User: The target, Peptidase M15 from an unclassified Shewanella, offers a surface rich in arginine and lysine, interspersed with nonpolar side chains. How should a small helical binder balance charge pairing against the cost of taking charged groups out of water?
Target sequence: MSEIHLKTKASKHFSFEHLILSGETLANNQIDNLPKQADTWKALSELATKILDPLYEQFGPLELTYGFCSPQLARLIAKNKNPHIAPSLDQHCSHEVNRNQKVICNRLGAACDFFIQDKSVDMQVVAKWISQNLKFDRMYYYGKNTPIHISYGPEMNQFLQLMKTHDVTKHRSPSFKGRDDKVIQLIDEVSY
Starting minibinder, 63 residues: MKYEEFIDYLFDNDMELAKEAFVKLYGKEGLDDEEFMEILSKMSDEELEKLFDEFLEVIKENN

Predicted starting complex, target first:
């Protein structure tokens, strides 16, 4: 049953498999990474339809570098203090719950990280286009040659967090952030 | 307490209760999840132990 769901189209251009079976960490671990909550499947389809399809139409095919994370996978990733992975990994858990039936991420919705497959495309241009054309929950921007983290969900915060990489340690940490009309300004001013 | 051990407890329980413990100890409210995780990642073993003790008390209060 779940394998049939994985190959099902979540949207015009994306299957659930694209949204769930992304990321090197999943390939290296024996972790069940299938959504258990019906609302997670719905949230993944909404993300694909409202965010990823418009990006595909504008910029061509995407490379998804992270998608859905089960609570078990998210826990493993969170233990890595030196990740190149977005710090908002818990929204990748979508509607999933821990063993006490508490949601991992209270914002719900769904998230993914992506590049445009054509690496000549500047991700700062992509971030600006998103801010001008799409309604979204949160966007995390890491630099011109780095995947963007994007989410879609009930809150629809239209929120940007800039993430700065420390030159020596390569640790990523929050920098400036903003909402709504400030997002475009922040993207225009960022130097990485 | 080691960071990885604290993360296990965090995921086995409720991040909001850990944030509540943080507010009780340090008075800083309004952290989103990313800001909280960044702070946790920079805490010493001794700071994590202190937070963990408060986290256990908050968990008990919510049982």
């Amino acid at each position: 049953m779940s394998e049939i769901h994985l190959k099902t189209k979540a949207s015009k251009h994306f299957s659930f498999e694209h949204l769930i079976l992304s990321g090197e960490t999943l390939a290296n671990n024996q972790i069940d990474n299938l959504p258990k909550q019906a609302d997670t499947w719905k949230a993944l389809s909404e993300l694909a339809t409202k965010i990823l399809d418009p990006l595909y139409e504008q910029f061509g095919p995407l490379e998804l570098t992270y998608g859905f994370c089960s609570p078990q996978l998210a826990r493993l990733i969170a233990k890595n203090k030196n990740p190149h992975i977005a710090p908002s990994l818990d929204q990748h858990c979508s509607h999933e719950v821990n063993r006490n039936q508490k949601v991992i991420c209270n914002r719900l919705g769904a998230a993914c990280d992506f590049f445009i497959q054509d690496k000549s495309v500047d991700m700062q241009v992509v971030a600006k286009w998103i801010s001008q054309n799409l309604k979204f929950d949160r966007m995390y921007y890491y630099g011109k040659n780095t995947p963007i983290h994007i989410s879609y969900g009930p809150e629809m915060n239209q929120f940007l967090q800039l993430m700065k990489t420390h030159d020596v340690t390569k640790h990523r940490s929050p920098s400036f952030k903003g909402r709504d009309d400030k997002v475009i300004q922040l993207i225009d001013e960022v130097s990485y | 307490m080691k960071y990885e051990e604290f993360i296990d407890y965090l995921f086995d329980n409720d991040m909001e209760l850990a944030k509540e413990a943080f507010v009780k100890l340090y008075g800083k409210e309004g952290l989103d999840d990313e800001e909280f995780m960044e702070i946790l990642s920079k805490m010493s073993d001794e700071e994590l132990e202190k937070l963990f003790d408060e986290f256990l008390e908050v968990i008990k209060e919510n049982n």

Reply: The starting design meets that surface in two places. Its first helix lies against the target's Ala74, Arg75, Ala78 and Lys79, while its third helix and the preceding loop reach toward the target's Arg107, Arg138, Tyr140 and Lys177. All structures and binding outcomes here are computed, not measured. Each step is compared with the incumbent, the best design so far.

User: What does D8H/E34D do?

Reply: Predicted affinity decreases sharply. In the starting design, Asp8 forms salt bridges with the target's Arg75 and Lys79, and Glu34 with its Arg107 and Arg138. The variant cannot be placed reliably, so its contacts are unknown. Losing one charge and shortening the reach of another could both matter.

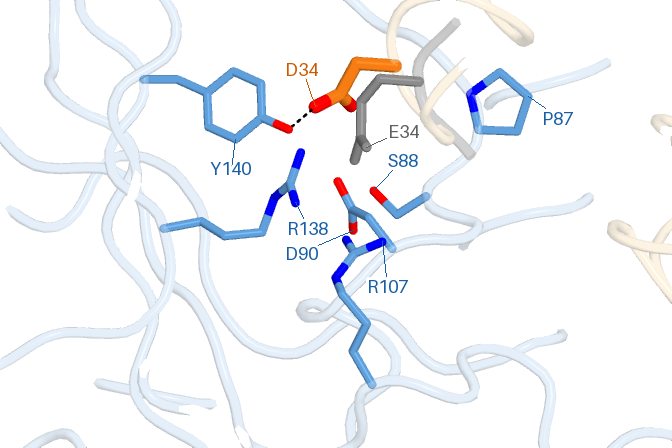
E34D near the target's Pro87, Arg107, Arg138 and Tyr140, with the old side chain gray, the new one orange and target residues blue. Each close-up shows one of several predicted models, with close polar atoms joined by dashes; some don't hold up in repeat predictions, and the text doesn't count them.

User: And E34L, in the third helix?

Reply: This is a better predicted binder and becomes the incumbent. Glu34 has two salt bridges and hydrogen bonds to the target's Ser88 backbone and Tyr140, but also sits near the target's negatively charged Asp90. Leu34 trades all this for packing against the target's Pro87, Tyr140 and Met163. Plausibly, nonpolar contact and relief from repulsion outweigh the polar bonds.

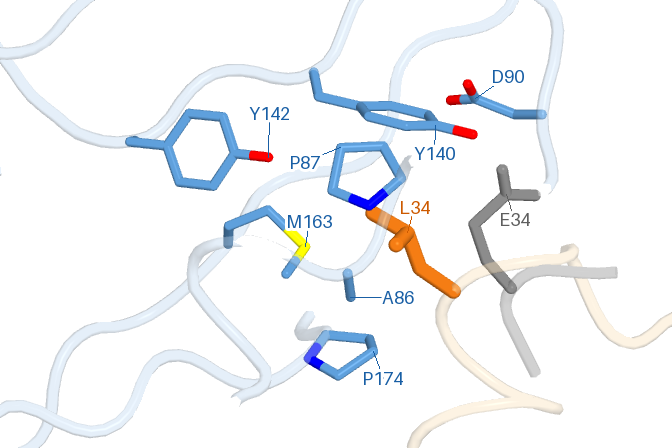
E34L among the target's Pro87, Asp90, Tyr140 and Met163.

User: What about E35D/E38D?

Reply: Predicted affinity increases, and both mutations are carried forward. Asp35 keeps the salt bridge to the target's Lys177 but loses its packing there and on Pro174. Asp38 still touches the target's Pro174 and adds a hydrogen bond to Ser173, as does the binder's Lys42. Elsewhere, the binder's Leu34 gains contact with the target's Gln161, while contacts with the target's Asn106 and Phe159 and a backbone bond to Lys177 disappear. Shorter acids may fit more snugly, though neither can be credited alone.

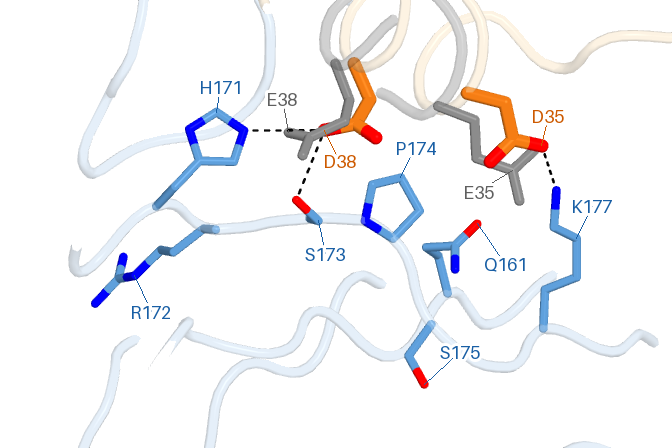
E35D and E38D beside the target's Ser173, Pro174 and Lys177.

User: How does K42Y fare?

Reply: It is expected to be a weaker binder. Tyr42 retains the lysine's hydrogen bond to the target's Ser173, adds one to His166 and rests against His171. The added contacts do not explain the decline.

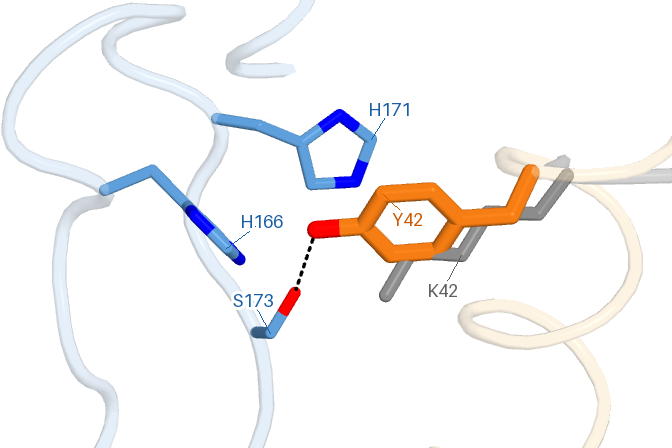
K42Y with the target's His166, His171 and Ser173.

User: What happens with N13T?

Reply: Predicted affinity is essentially unchanged, so the incumbent stays. Both residues, at the end of the first helix, bond to the target's Asn98 through their backbone, which probably makes the side chain secondary.

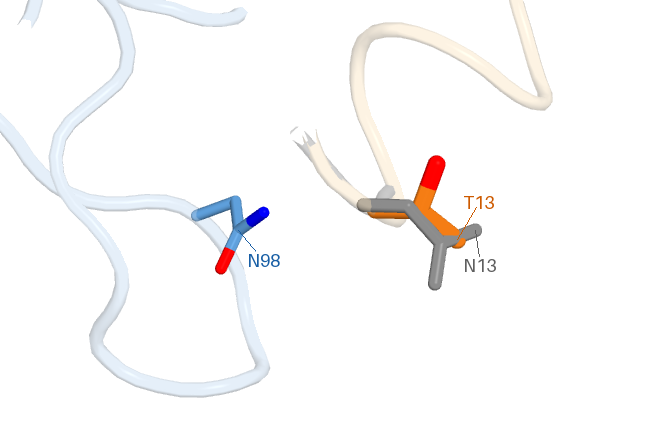
N13T next to the target's Asn98.

User: And L40V, in the third helix?

Reply: The prediction hardly moves, and the mutation is set aside. Neither leucine nor valine makes lasting contact with the target here.

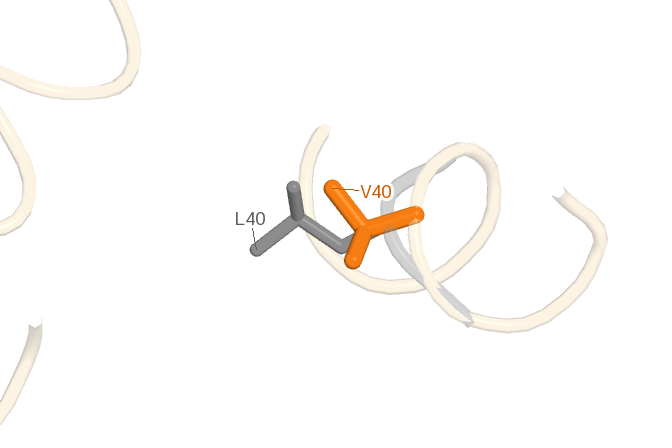
L40V, with no target residue close enough to draw.

User: What if they are combined as N13T/L40V?

Reply: The pair is about level with the incumbent in predicted affinity and is not kept. The binder's Thr13 preserves the backbone bond to the target's Asn98, and its Val40 stays off the interface.

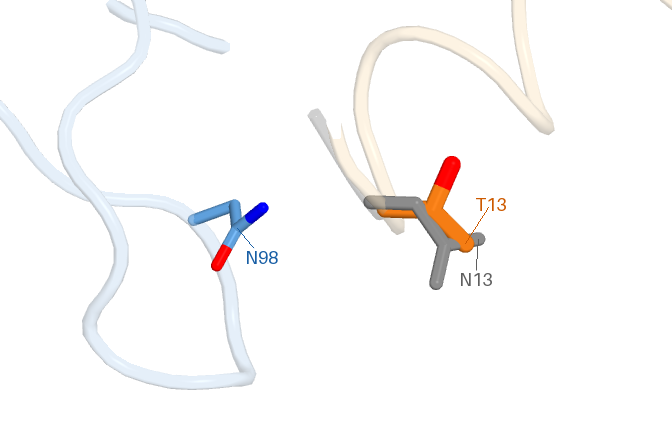
N13T in the combined variant, beside the target's Asn98.

User: What comes of Y3N/L17F?

Reply: The result is a poorer predicted binder. Tyr3 hydrogen-bonds to the backbone of the target's Ala78 and lies against Lys79 and Lys81, whereas Asn3 reaches only Lys81. The binder's Asn13 also loses its bond to the target's Asn98, although its Ser41 gains one to the target's His171. Losing the ring is a plausible cause, but Phe17, away from the target in the second helix, could disturb the fold.

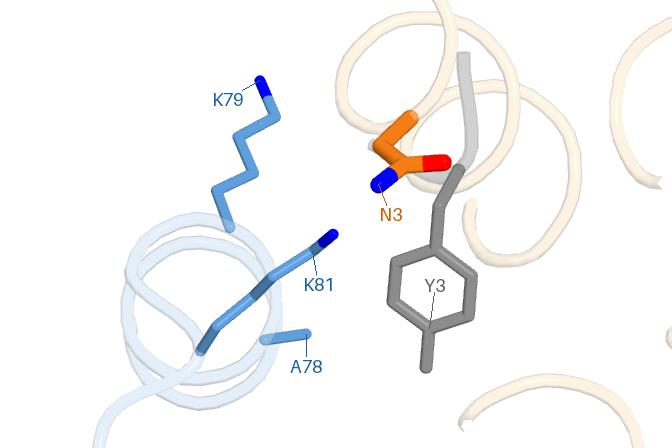
Y3N with the target's Ala78, Lys79 and Lys81.

User: How about E4S?

Reply: Predicted affinity holds roughly steady, and the incumbent remains. Ser4 touches the target's Lys79 as Glu4 does, and the binder's Asp8 adds packing there. Glu4 has no salt bridge to lose, which may explain why its charge is dispensable.

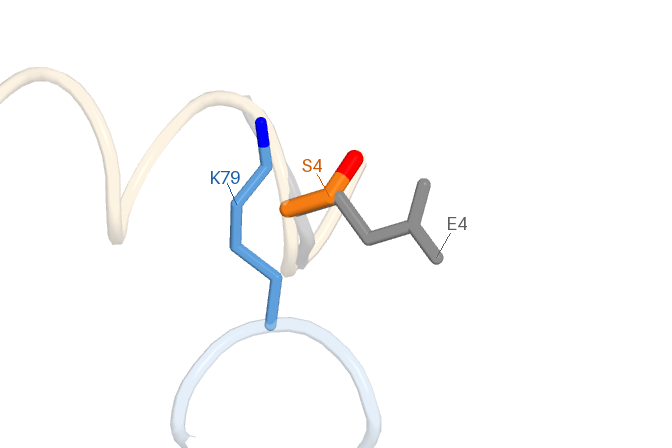
E4S against the target's Lys79.

User: What does L17R/M37L give?

Reply: It is expected to be a much weaker binder. Met37 only grazes the target's Pro87 and Ser88, Leu37 makes no persistent contact, and position 17 stays off the interface. So small a change in contacts explains little. A charge replacing leucine might disrupt the binder's own packing.

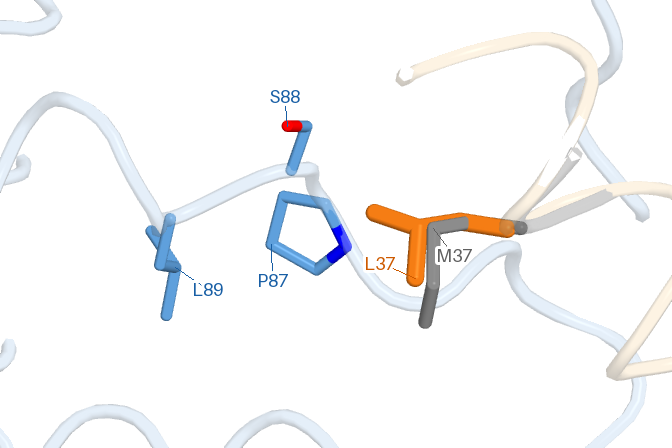
M37L near the target's Pro87, Ser88 and Leu89.

User: And D12R, in the first helix?

Reply: Predicted affinity decreases steeply, and no dependable bound arrangement emerges. Asp12 bridges the target's Arg75 and Arg99 while its backbone bonds to Asn98 and Asn100. An arginine between those two positive charges presumably turns attraction into repulsion.

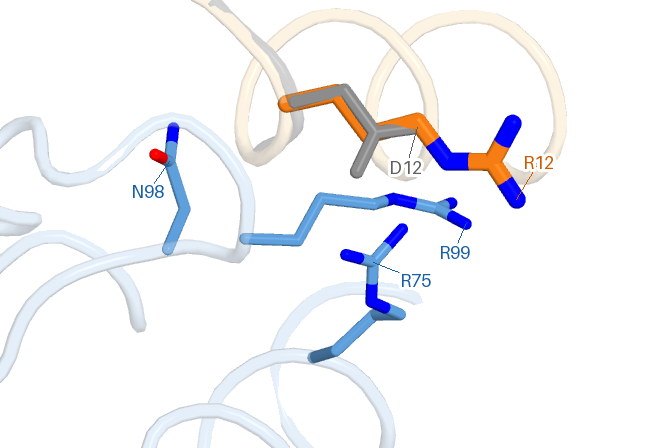
D12R laid onto the earlier design's pose, with the target's Arg75, Asn98 and Arg99.

User: What is the effect of I7L/L34E?

Reply: This is a far poorer predicted binder. Leu7 contacts the target's Ala78 instead of Lys79, and the binder's Tyr3 loses its bond to the Ala78 backbone. Glu34 regains a salt bridge to the target's Arg138 and a hydrogen bond to Tyr140, but gives up the leucine's contact with Gln161. That fits the earlier preference for leucine at 34, though I7L may share the cost.

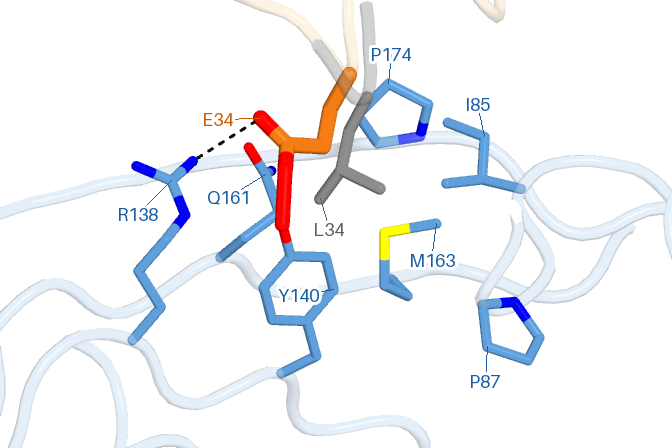
L34E among the target's Arg138, Tyr140, Gln161 and Pro174.

User: What about E4D/M15E?

Reply: Predicted affinity decreases. Asp4 still touches the target's Lys79. In the second helix, Met15 packs against the target's Leu89, while Glu15 hydrogen-bonds to Ser88 instead. Since position 4 tolerates serine, the lost nonpolar contact is the likelier cause, though it is not isolated.

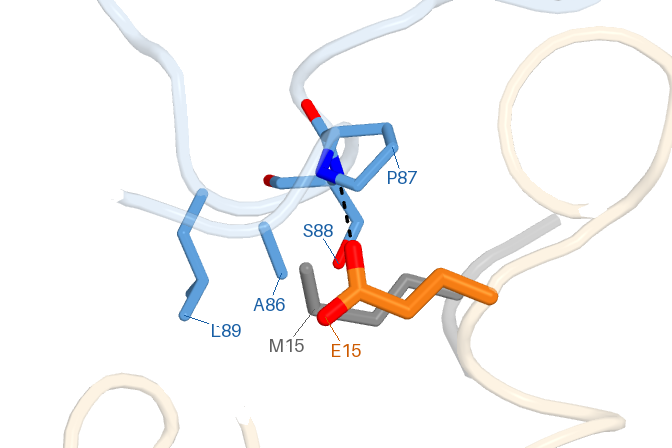
M15E beside the target's Ser88 and Leu89.

User: How does D32S/D35S turn out?

Reply: The design is expected to be a far weaker binder. Asp32, in the loop, pairs with the target's Arg138, and Asp35 with its Lys177. Ser32 has no lasting contact, and Ser35 just brushes the target's Pro174. New packing by the binder's Leu34 and Met37, on the target's Met163 and Leu89 respectively, apparently cannot replace the salt bridges.

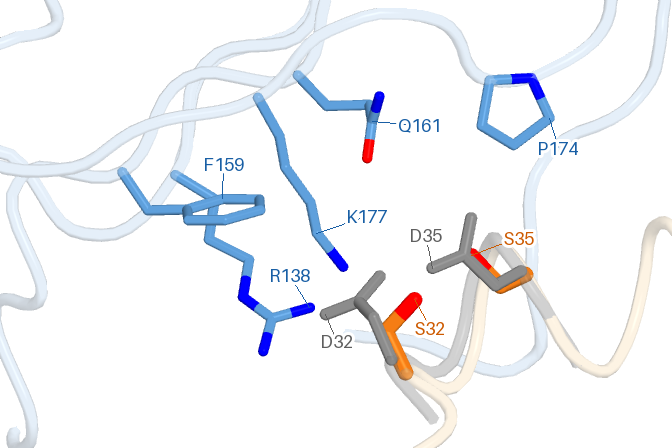
D32S and D35S with the target's Arg138, Pro174 and Lys177.

User: And F11H, in the first helix?

Reply: It makes a poorer predicted binder. Phe11 nestles among the target's Ala74, Arg75, Ala78, Ser88, Leu89 and Ile104. His11 keeps only Arg75, Leu89 and the backbone bond to Asn98. A smaller, more polar ring probably fills this largely nonpolar hollow less well.

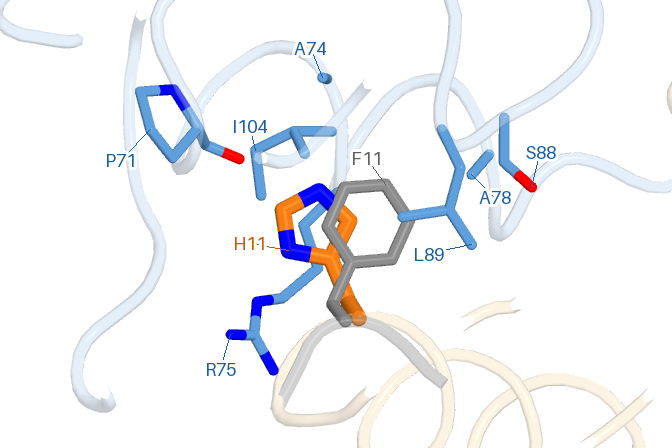
F11H among the target's Ala74, Arg75, Ala78, Leu89 and Ile104.

User: What does L40V/M43A do?

Reply: Predicted affinity increases, making this the incumbent. Neither position 40 nor position 43, in the loop after the third helix, steadily touches the target before or after, so contacts offer no explanation. L40V alone is neutral, which points to M43A or the combination, perhaps acting through the binder's own shape.

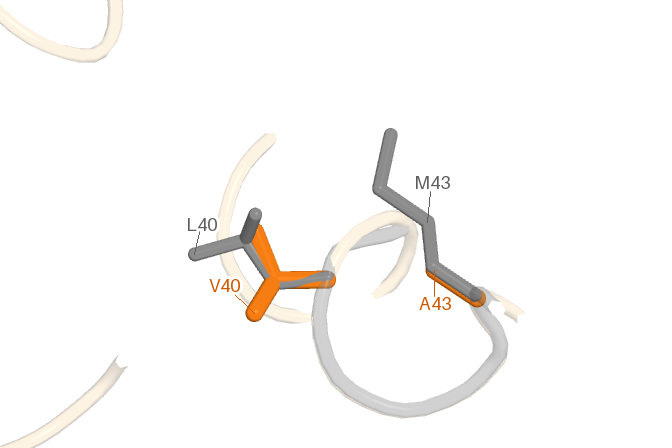
L40V and M43A, with no target residue close enough to draw.

User: What about D12P/L34I?

Reply: Predicted affinity decreases greatly, and the variant has no trustworthy placement. Proline removes the charge that pairs with the target's Arg75 and Arg99 and may distort the first helix. Isoleucine changes the shape that meets the target's Tyr140 and Gln161. Given D12R, losing Asp12 could suffice, so isoleucine's own effect remains unknown.

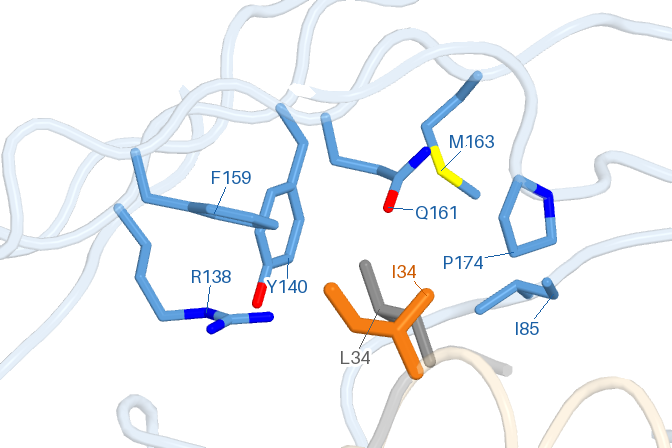
L34I laid onto the earlier design's pose, near the target's Tyr140, Gln161 and Met163.

User: Which design is best overall?

Reply: The one carrying E34L/E35D/E38D/L40V/M43A. It is expected to be a much stronger binder than the starting design, and its interface is modelled with confidence.
Final sequence: MKYEEFIDYLFDNDMELAKEAFVKLYGKEGLDDLDFMDIVSKASDEELEKLFDEFLEVIKENN

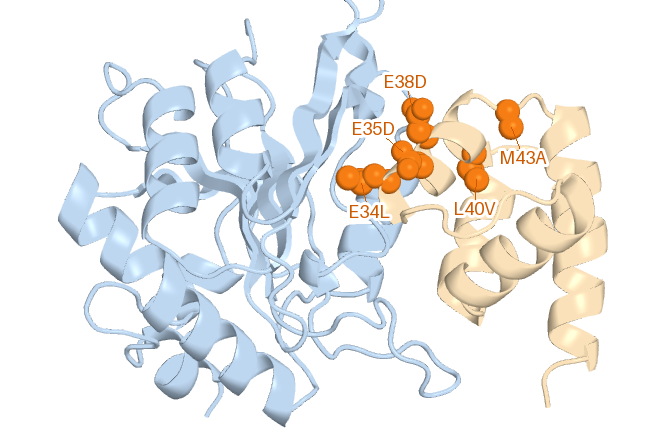
The final complex, with the target pale blue, the binder pale orange and side chains that differ from the start as orange spheres.

User: So what does this target want from a binder?

Reply: The predictions favor acids facing its basic residues, with nonpolar side chains on the patches between them. Single mutations give the clearest evidence: aspartate at binder position 12 for the target's Arg75 and Arg99, phenylalanine at 11 for the hollow around its Ala78 and Ile104, and leucine at 34 against its Tyr140.

Paired mutations suggest, less firmly, keeping the binder's Asp8, Asp32 and Asp35 for salt bridges, its Asp38 for the target's Ser173, its Tyr3 for the target's Ala78 backbone, and its Met15 for the target's Leu89. Binder positions 4 and 13 tolerate small polar replacements, and the smaller Val40 and Ala43 are favored together.

The predictions argue against a positive charge at binder position 12, histidine at 11, an acid at 34, tyrosine at 42 and stripping the acids from 32 and 35 together. They also caution against choosing by contacts alone, since extra salt bridges or hydrogen bonds can accompany lower predicted affinity.